Client: What is the target, and which part of it does the binder sit on? I have two sequences, each numbered straight along its chain.

Target: MSQIESLQGKEVTVLFGTWCHDSEREVPRLFKLLDQSEVDLQNLTLFAVDRKKTDPDGFAARLELQYTPTIIVSEGGQEIARIIERPLEGLATDLQSQLSP

Starting nanobody: EVQLVESGGGLVQAGDSLRLSCTASGRTSGIFVTAWFRQAPGKEREFVSVIFWYFGYTDYADSVRGRFSISADSAKNTVYLQMNSLKPEDTAVYYCAVVLNGEPFRNRGSPEYDHWGQGTQVTVSS

Modelled complex:
Amino acid sequence: MSQIESLQGKEVTVLFGTWCHDSEREVPRLFKLLDQSEVDLQNLTLFAVDRKKTDPDGFAARLELQYTPTIIVSEGGQEIARIIERPLEGLATDLQSQLSP
Amino acid sequence: EVQLVESGGGLVQAGDSLRLSCTASGRTSGIFVTAWFRQAPGKEREFVSVIFWYFGYTDYADSVRGRFSISADSAKNTVYLQMNSLKPEDTAVYYCAVVLNGEPFRNRGSPEYDHWGQGTQVTVSS
Repeated sequence: MSQIESLQGKEVTVLFGTWCHDSEREVPRLFKLLDQSEVDLQNLTLFAVDRKKTDPDGFAARLELQYTPTIIVSEGGQEIARIIERPLEGLATDLQSQLSP
Repeated sequence: EVQLVESGGGLVQAGDSLRLSCTASGRTSGIFVTAWFRQAPGKEREFVSVIFWYFGYTDYADSVRGRFSISADSAKNTVYLQMNSLKPEDTAVYYCAVVLNGEPFRNRGSPEYDHWGQGTQVTVSS
């Protein structure tokens, strides 16, 4: 059983900074959680941003990025959950809480 | 457009080592994930190893864990696969594949990468 089965078939976007300690901590935790599950994402998209939290194509601004890392879960192009910087109670728990209204 | 060239393959005996290289050219500033896959004759392509360039995360298929190691040299846009204690069952064409910044990475263990090299043959005789 996966603690993140609610991600099955969802789209995940990770906005992060290579310069950012929170990103260095949280992004590998997400990957490990996904590796330990049988969840198949619709896609996983990784966006590295600069120290101003921007990118050349304006993707970060359109997603209203304020802090790194930000993990966005979407379904059919619609954002349904967002984890900003660090989870409050653990990545799997916070995702489950947001995705189980 | 990114181009990937694998090198370092060859014919070796069981117990030998080889180091494969995957060198990227063209649009390389956004390479984010590099993975190695292999395909033996008559079999499906299978995952071997993956490295995330920025976070030091690496992983390996169980069949190669402890024998193979993956590393990156960002200055050379090159990823290496060090293959030790080679066995005849490691015989395959080895492919590298990459994910660029902003591209979807659909499945970790699936050949759904969009950018692939042409492969390098590794043959291990007993």

Consultant: The target is thioredoxin from Gammaproteobacteria, possibly one domain of it. Thioredoxins are small proteins best known for reducing disulfide bonds in other proteins. The site combines a helical stretch, from the target's S23 to D35, with a strand from its N43 to A48, plus F16 and nearby loops. It is largely greasy, with F16, P28, F31, L44 and L46 on offer, but charged residues such as E24, K32, D35 and E38 lie among them. Everything here, structures and outcomes alike, is predicted in silico, with binding judged from a model's own score of the interface and nothing measured.

Client: Start with CDR1. What does the substitution S29D do?

Consultant: The binder's S29 has no steady contact with the target. The change is expected to leave affinity about the same, so the starting design stays the current lead. D29 finds no steady contact either, which probably explains why the added negative charge matters so little.

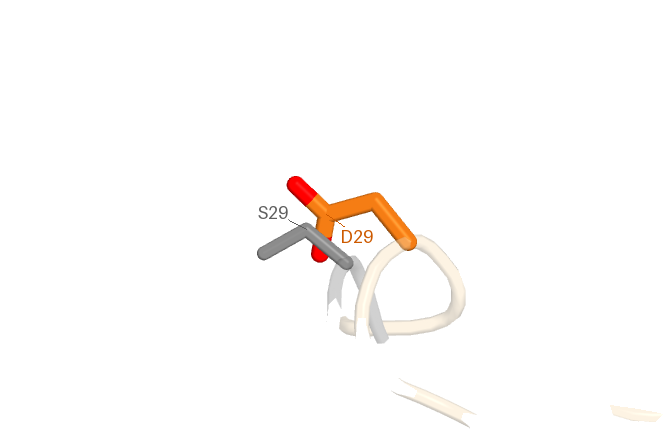
Close-up of S29D, with the old side chain in gray and the new one in orange; no target residue (blue) is close enough to be drawn. Here and below, any dashes link polar atoms that lie close in one sampled model; some don't hold up in repeat predictions, and the text doesn't count them.

Client: The next candidate pairs Y54Q in CDR2 with G102K in CDR3. What were those residues doing?

Consultant: The binder's Y54 lies against the target's T18, and G102 makes a backbone-to-backbone hydrogen bond with the target's L46. Together the substitutions are expected to reduce affinity, and the lead is unchanged. The model settles on no reliable placement for Q54 or K102. Glutamine lacks tyrosine's aromatic ring, and lysine is far bulkier than glycine; either could be to blame, since the two are not separated.

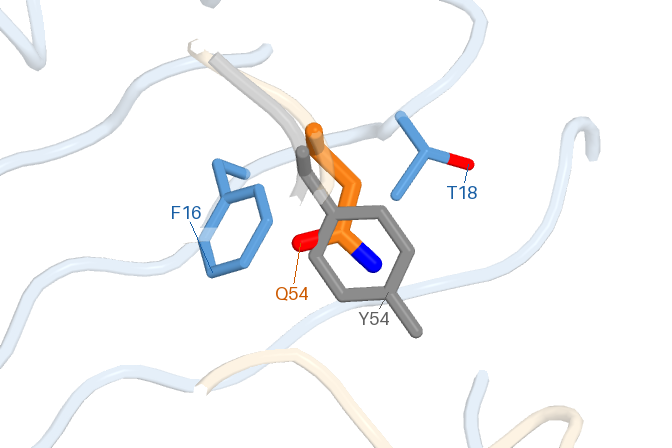
Close-up of Y54Q, with the target's F16 and T18.

Client: And F52R, on its own in CDR2?

Consultant: F52 rests against the target's F31, one aromatic ring meeting another. Replacing it is expected to reduce affinity, so F52 stays. R52 has no dependable position in the model. A likely reason is that a charged side chain is a poor substitute for a greasy ring beside F31.

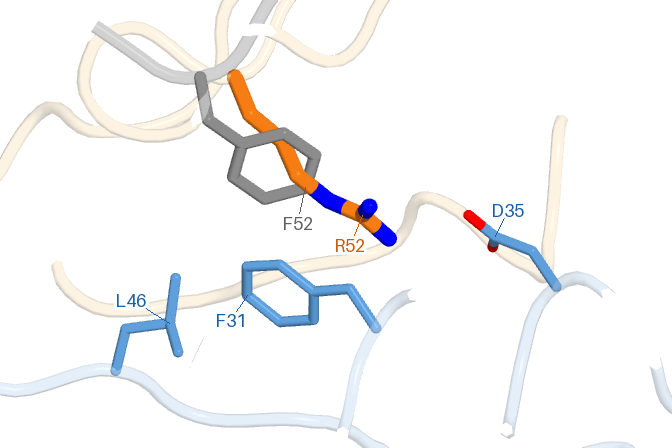
Close-up of F52R, with the target's F31, D35 and L46.

Client: What about leucine at two CDR3 positions, G102L with F105L?

Consultant: Both residues bond backbone to backbone with the target's strand, G102 with L46 and F105 with L44, and the F105 ring also covers L44. The prediction is again reduced affinity, and the lead stands. Neither leucine is placed with confidence. Both remain greasy, so lost hydrophobicity alone is an unlikely cause; the change of size at either position may disturb the fit to the strand.

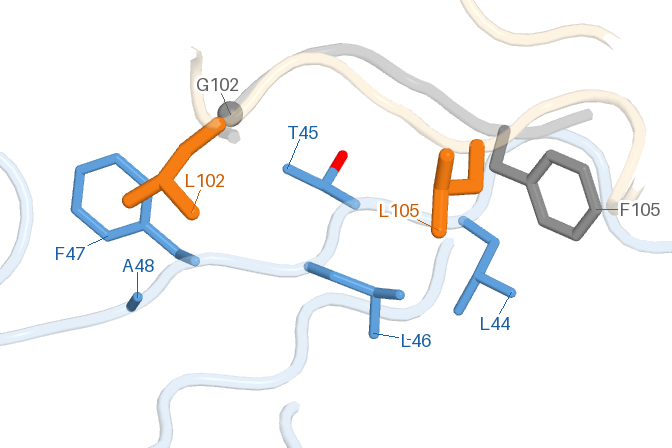
Close-up of G102L and F105L, with the target's L44, T45, L46, F47 and A48.

Client: Now F32L in CDR1 together with P104L in CDR3.

Consultant: F32 touches the target's F16 and L46, while P104 touches its N43. This pair is expected to enhance affinity and becomes the current lead, so L32 and L104 carry forward. The new residues meet the same target residues as the old ones, so the contact list does not explain the gain. Leucine's smaller, flexible side chain may simply fit better, but which substitution helps is not shown.

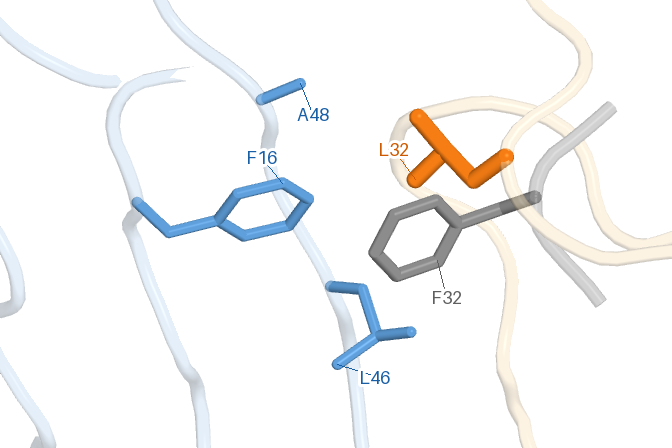
Close-up of F32L, with the target's F16, L46 and A48.

Client: From that lead, consider Y57P in CDR2 with F105K in CDR3.

Consultant: In this lead Y57 lies against the target's P28. F105 covers the target's F31, L44 and L46 and keeps its backbone bond to L44. The double change is expected to reduce affinity and is not adopted. Neither P57 nor K105 is positioned reliably. Proline loses the aromatic ring and lysine loses greasy cover, so either might be responsible.

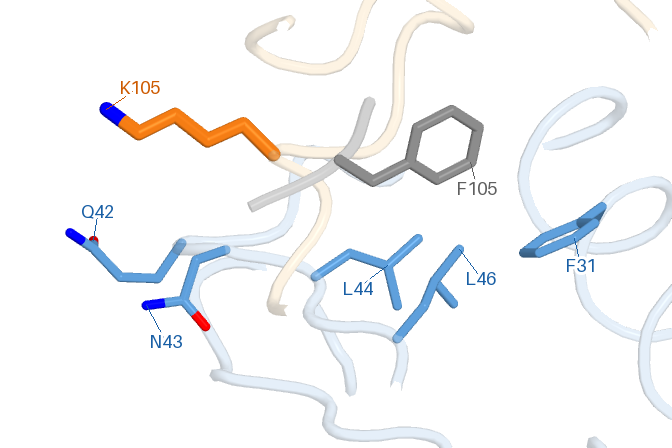
Close-up of F105K, laid onto the earlier design's pose, with the target's F31, Q42, N43, L44 and L46.

Client: What if position 57 stays aromatic, with Y57W alone?

Consultant: The residue being replaced is the same Y57, resting against the target's P28. Tryptophan there is expected to reduce affinity, and the lead keeps its tyrosine. W57 gets no trustworthy placement. An aromatic ring is evidently not sufficient here; tryptophan's extra bulk is a plausible obstacle.

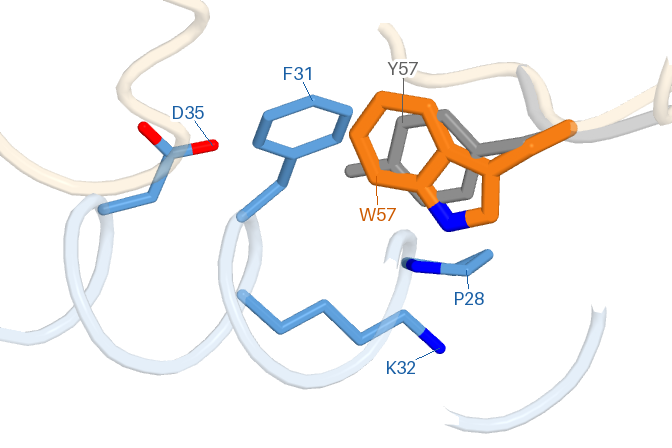
Close-up of Y57W, laid onto the earlier design's pose, with the target's P28, F31, K32 and D35.

Client: The next candidate joins F52Y in CDR2 to F105N in CDR3.

Consultant: F52 now reaches both F31 and L46 on the target, and F105 still covers F31, L44 and L46 while bonding to the L44 backbone. Affinity is expected to fall, so the lead is retained. Both new residues lack a confident position. Asparagine is small and polar where a large greasy ring was, which may account for much of the loss, though the tyrosine cannot be cleared.

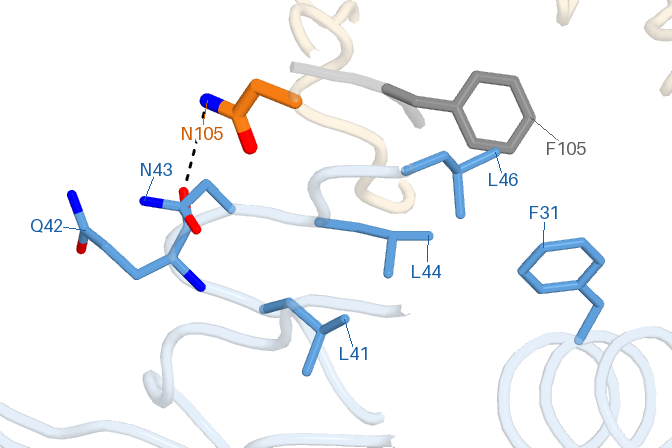
Close-up of F105N, with the target's F31, L41, Q42, N43, L44 and L46.

Client: Then F55W in CDR2, with F105K in CDR3 again.

Consultant: F55 sits against the target's F16, T18, S23, E24 and V27; F105 has the contacts just described. This combination is expected to enhance affinity and becomes the current lead, carrying W55 and K105. W55 keeps all those neighbors, adds P28 and hydrogen-bonds to the backbone of T18. K105 gives up the greasy contacts, but its side chain hydrogen-bonds to the backbone of L44. The whole pose shifts too: the binder's V33 meets F31, its F47 meets D35 and its F52 trades L46 for P28, while N101 no longer rests against F47 and A48. Tryptophan's larger ring and its hydrogen bond are a likely source of the gain, but this pair alone cannot prove it.

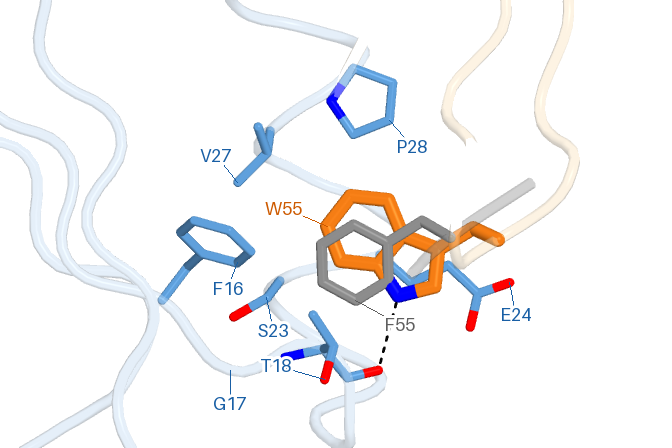
Close-up of F55W, with the target's F16, G17, T18, S23, E24, V27 and P28.

Client: With that lead in hand, what does Y57P do by itself?

Consultant: Y57 still rests against the target's P28. The substitution is expected to reduce affinity, so tyrosine remains. P57 does keep touching P28, but elsewhere the binder's E112 loses its contact with F31. Proline has neither the ring nor the hydroxyl of tyrosine, a probable reason for the drop.

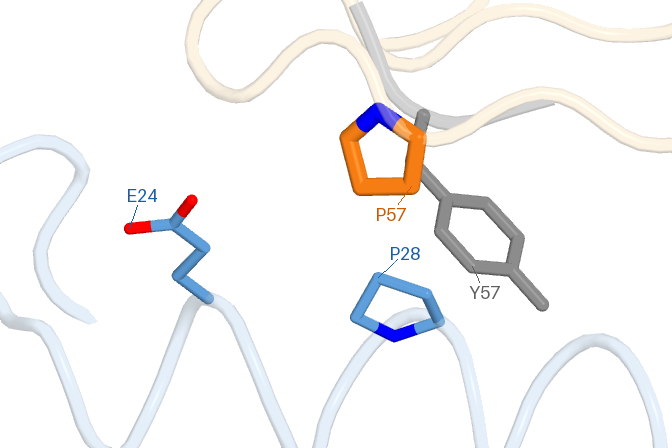
Close-up of Y57P, with the target's E24 and P28.

Client: And W55F, which restores the earlier residue at 55 while K105 stays?

Consultant: W55 touches F16, T18, S23, E24, V27 and P28 on the target and hydrogen-bonds to the T18 backbone. Going back to phenylalanine is expected to reduce affinity, so W55 is kept. F55 loses V27 and the hydrogen bond, which its side chain has no polar group to make. Because this substitution stands alone, it supports tryptophan directly.

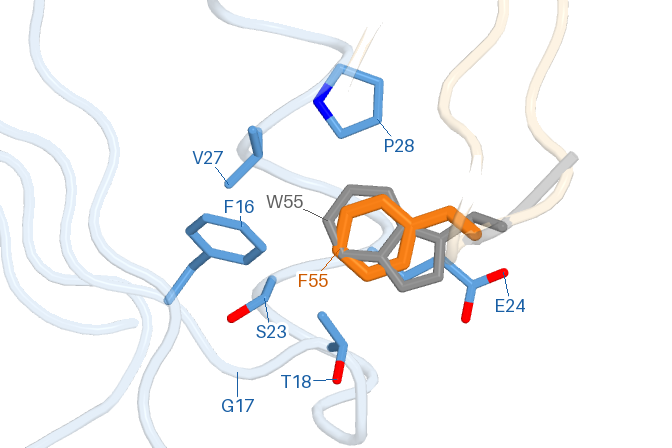
Close-up of W55F, with the target's F16, G17, T18, S23, E24, V27 and P28.

Client: Next come Y57V and G102L together.

Consultant: Y57 touches the target's P28, and G102 holds its backbone bond to L46. The pair is expected to reduce affinity greatly, and the lead is unchanged. V57 and L102 both lack a reliable placement. Valine is smaller than tyrosine and has no ring, while leucine adds bulk at a glycine; how much each contributes is unknown.

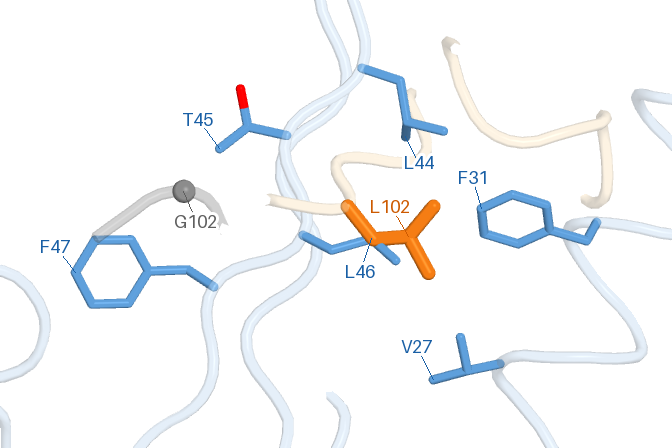
Close-up of G102L, laid onto the earlier design's pose, with the target's V27, F31, L44, T45, L46 and F47.

Client: What about D59P in CDR2 with N101L in CDR3?

Consultant: D59 forms a salt bridge with the target's K32, and the N101 side chain hydrogen-bonds to the backbone of A48. Affinity is expected to drop sharply, so both residues stay. Neither replacement is placed with confidence. Proline cannot supply the negative charge, nor leucine the hydrogen bond, so losing both polar links is a reasonable explanation.

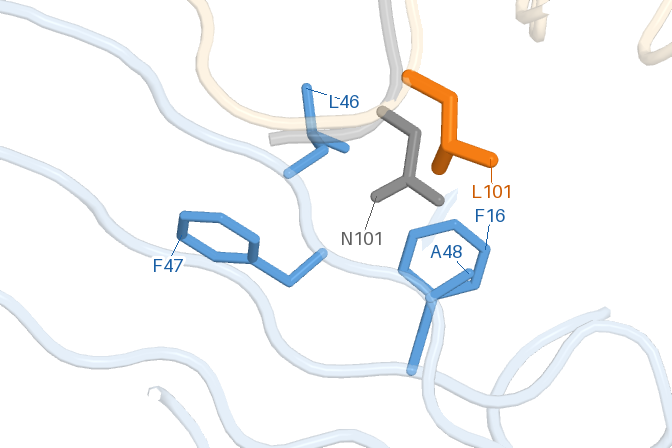
Close-up of N101L, with the target's F16, L46, F47 and A48.

Client: Back to CDR1, with L32P.

Consultant: L32 lies between two greasy partners on the target, F16 and L46. Proline is expected to reduce affinity greatly, and the lead holds. P32 retains L46 but loses F16, which the binder's Y54 now touches instead. Proline's rigid ring probably cannot stand in for leucine's flexible side chain.

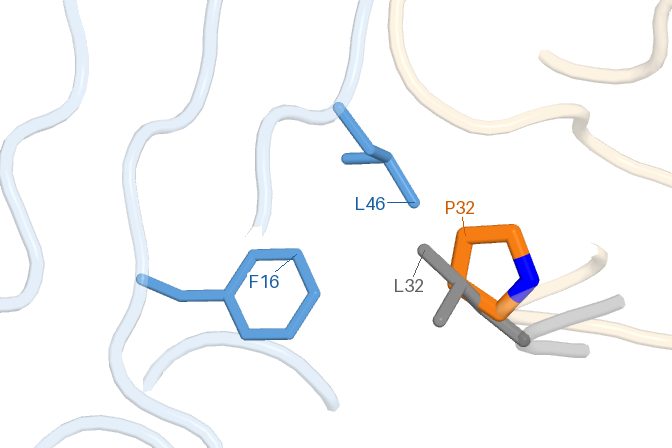
Close-up of L32P, with the target's F16 and L46.

Client: G102L returns, this time with E112Y, also in CDR3.

Consultant: G102 has its backbone bond to L46. E112 touches the target's F31, L34 and L44, but its negative charge sits close to that of D35. The pair is expected to reduce affinity, so neither change is taken up. Yet L102 keeps the backbone bond, and Y112 gains contacts with D35 and L41 plus a hydrogen bond to D35. The contacts therefore do not explain the loss.

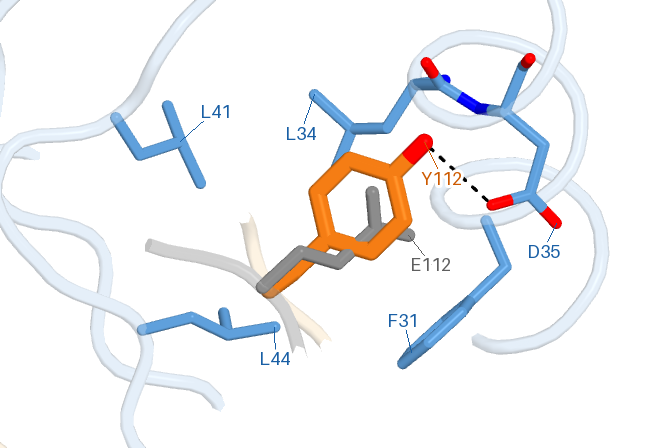
Close-up of E112Y, with the target's F31, L34, D35, L41 and L44.

Client: Then L32F, the starting residue again, with G102D.

Consultant: L32 touches F16 and L46, and G102 bonds to the backbone of L46. Together these substitutions are expected to cut affinity greatly, and the lead remains. F32 keeps both partners and adds the target's V27, but D102 has only a marginal contact with L46 and no longer makes the backbone bond. That lost bond is a plausible cause, though the two effects are not separated.

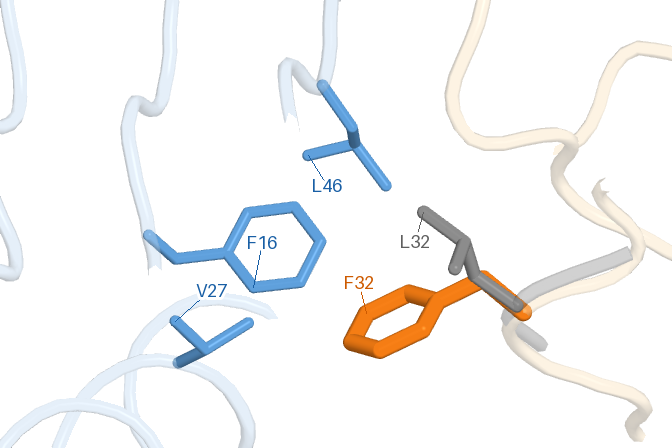
Close-up of L32F, with the target's F16, V27 and L46.

Client: And L32G alone?

Consultant: The same contacts with F16 and L46 are at stake. Glycine is expected to reduce affinity greatly, so L32 stays. G32 has no confident position, and without a side chain it has nothing greasy to offer those two residues, the probable reason for the loss.

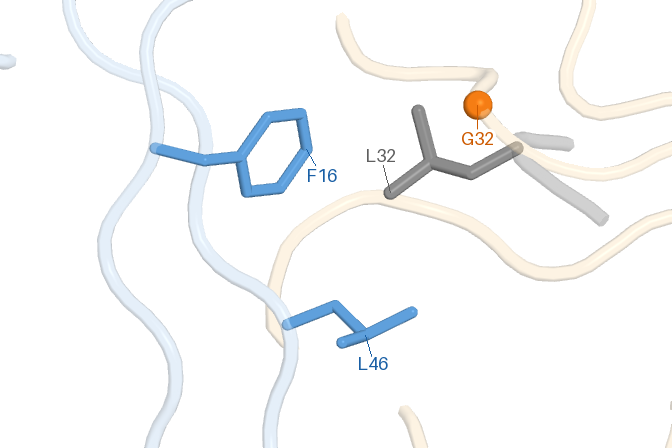
Close-up of L32G, with the target's F16 and L46.

Client: What about W53S in CDR2?

Consultant: W53 makes no steady contact with the target. Serine is expected to enhance affinity, and the design carrying S53 becomes the current lead. S53 touches nothing steadily either. Elsewhere, Y54 gains the target's F16, but N101 loses its hydrogen bond to A48, E112 loses F31, and the binder's E103 comes near the like-charged D55. These mixed changes do not explain the gain; a small polar residue may simply suit a position with no greasy partner.

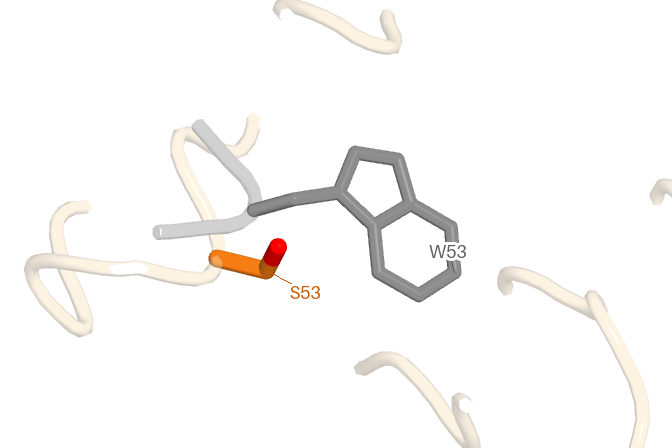
Close-up of W53S; no target residue is close enough to be drawn.

Client: Which design comes out on top overall?

Consultant: This last lead does, with L32, S53, W55, L104 and K105 in place of the starting residues. It is predicted to bind far better than the start, though its modelled interface is only moderately confident and real binding remains unknown.

Final design: EVQLVESGGGLVQAGDSLRLSCTASGRTSGILVTAWFRQAPGKEREFVSVIFSYWGYTDYADSVRGRFSISADSAKNTVYLQMNSLKPEDTAVYYCAVVLNGELKRNRGSPEYDHWGQGTQVTVSS

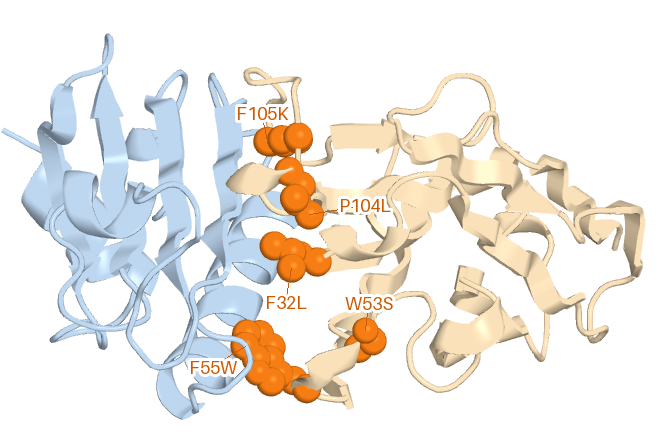
The whole final complex, with the target in pale blue, the binder in pale orange and the side chains that differ from the start as orange spheres.

Client: So what does this target want from a binder?

Consultant: The predictions favor a greasy, well-fitted core with a few precise polar links. At 32, leucine suits the target's F16 and L46; glycine and proline each do great harm alone. At 55, tryptophan is favored over phenylalanine for its broad contact and its hydrogen bond to T18. At 57, tyrosine is preferred: tryptophan and proline each lose affinity alone, and valine does so in a pair. At 52, phenylalanine suits F31 and P28, and arginine is best avoided; tyrosine is tried only alongside F105N.

In CDR3, keeping G102 looks prudent, since lysine, leucine and aspartate all appear in losing candidates, but never alone. Position 105 is less settled: lysine features in both a loss and a gain, always with a partner, while leucine and asparagine appear only in losses. D59 opposite K32 also seems worth keeping, as does N101, though they are tested only together and N101's bond to A48 is absent from the final model. Away from direct contact, 29 tolerates a charge and 53 favors serine over tryptophan.

The things to avoid, then, are charge against F31, lost side-chain cover at F16 and L46, and the assumption that more contacts always mean tighter predicted binding.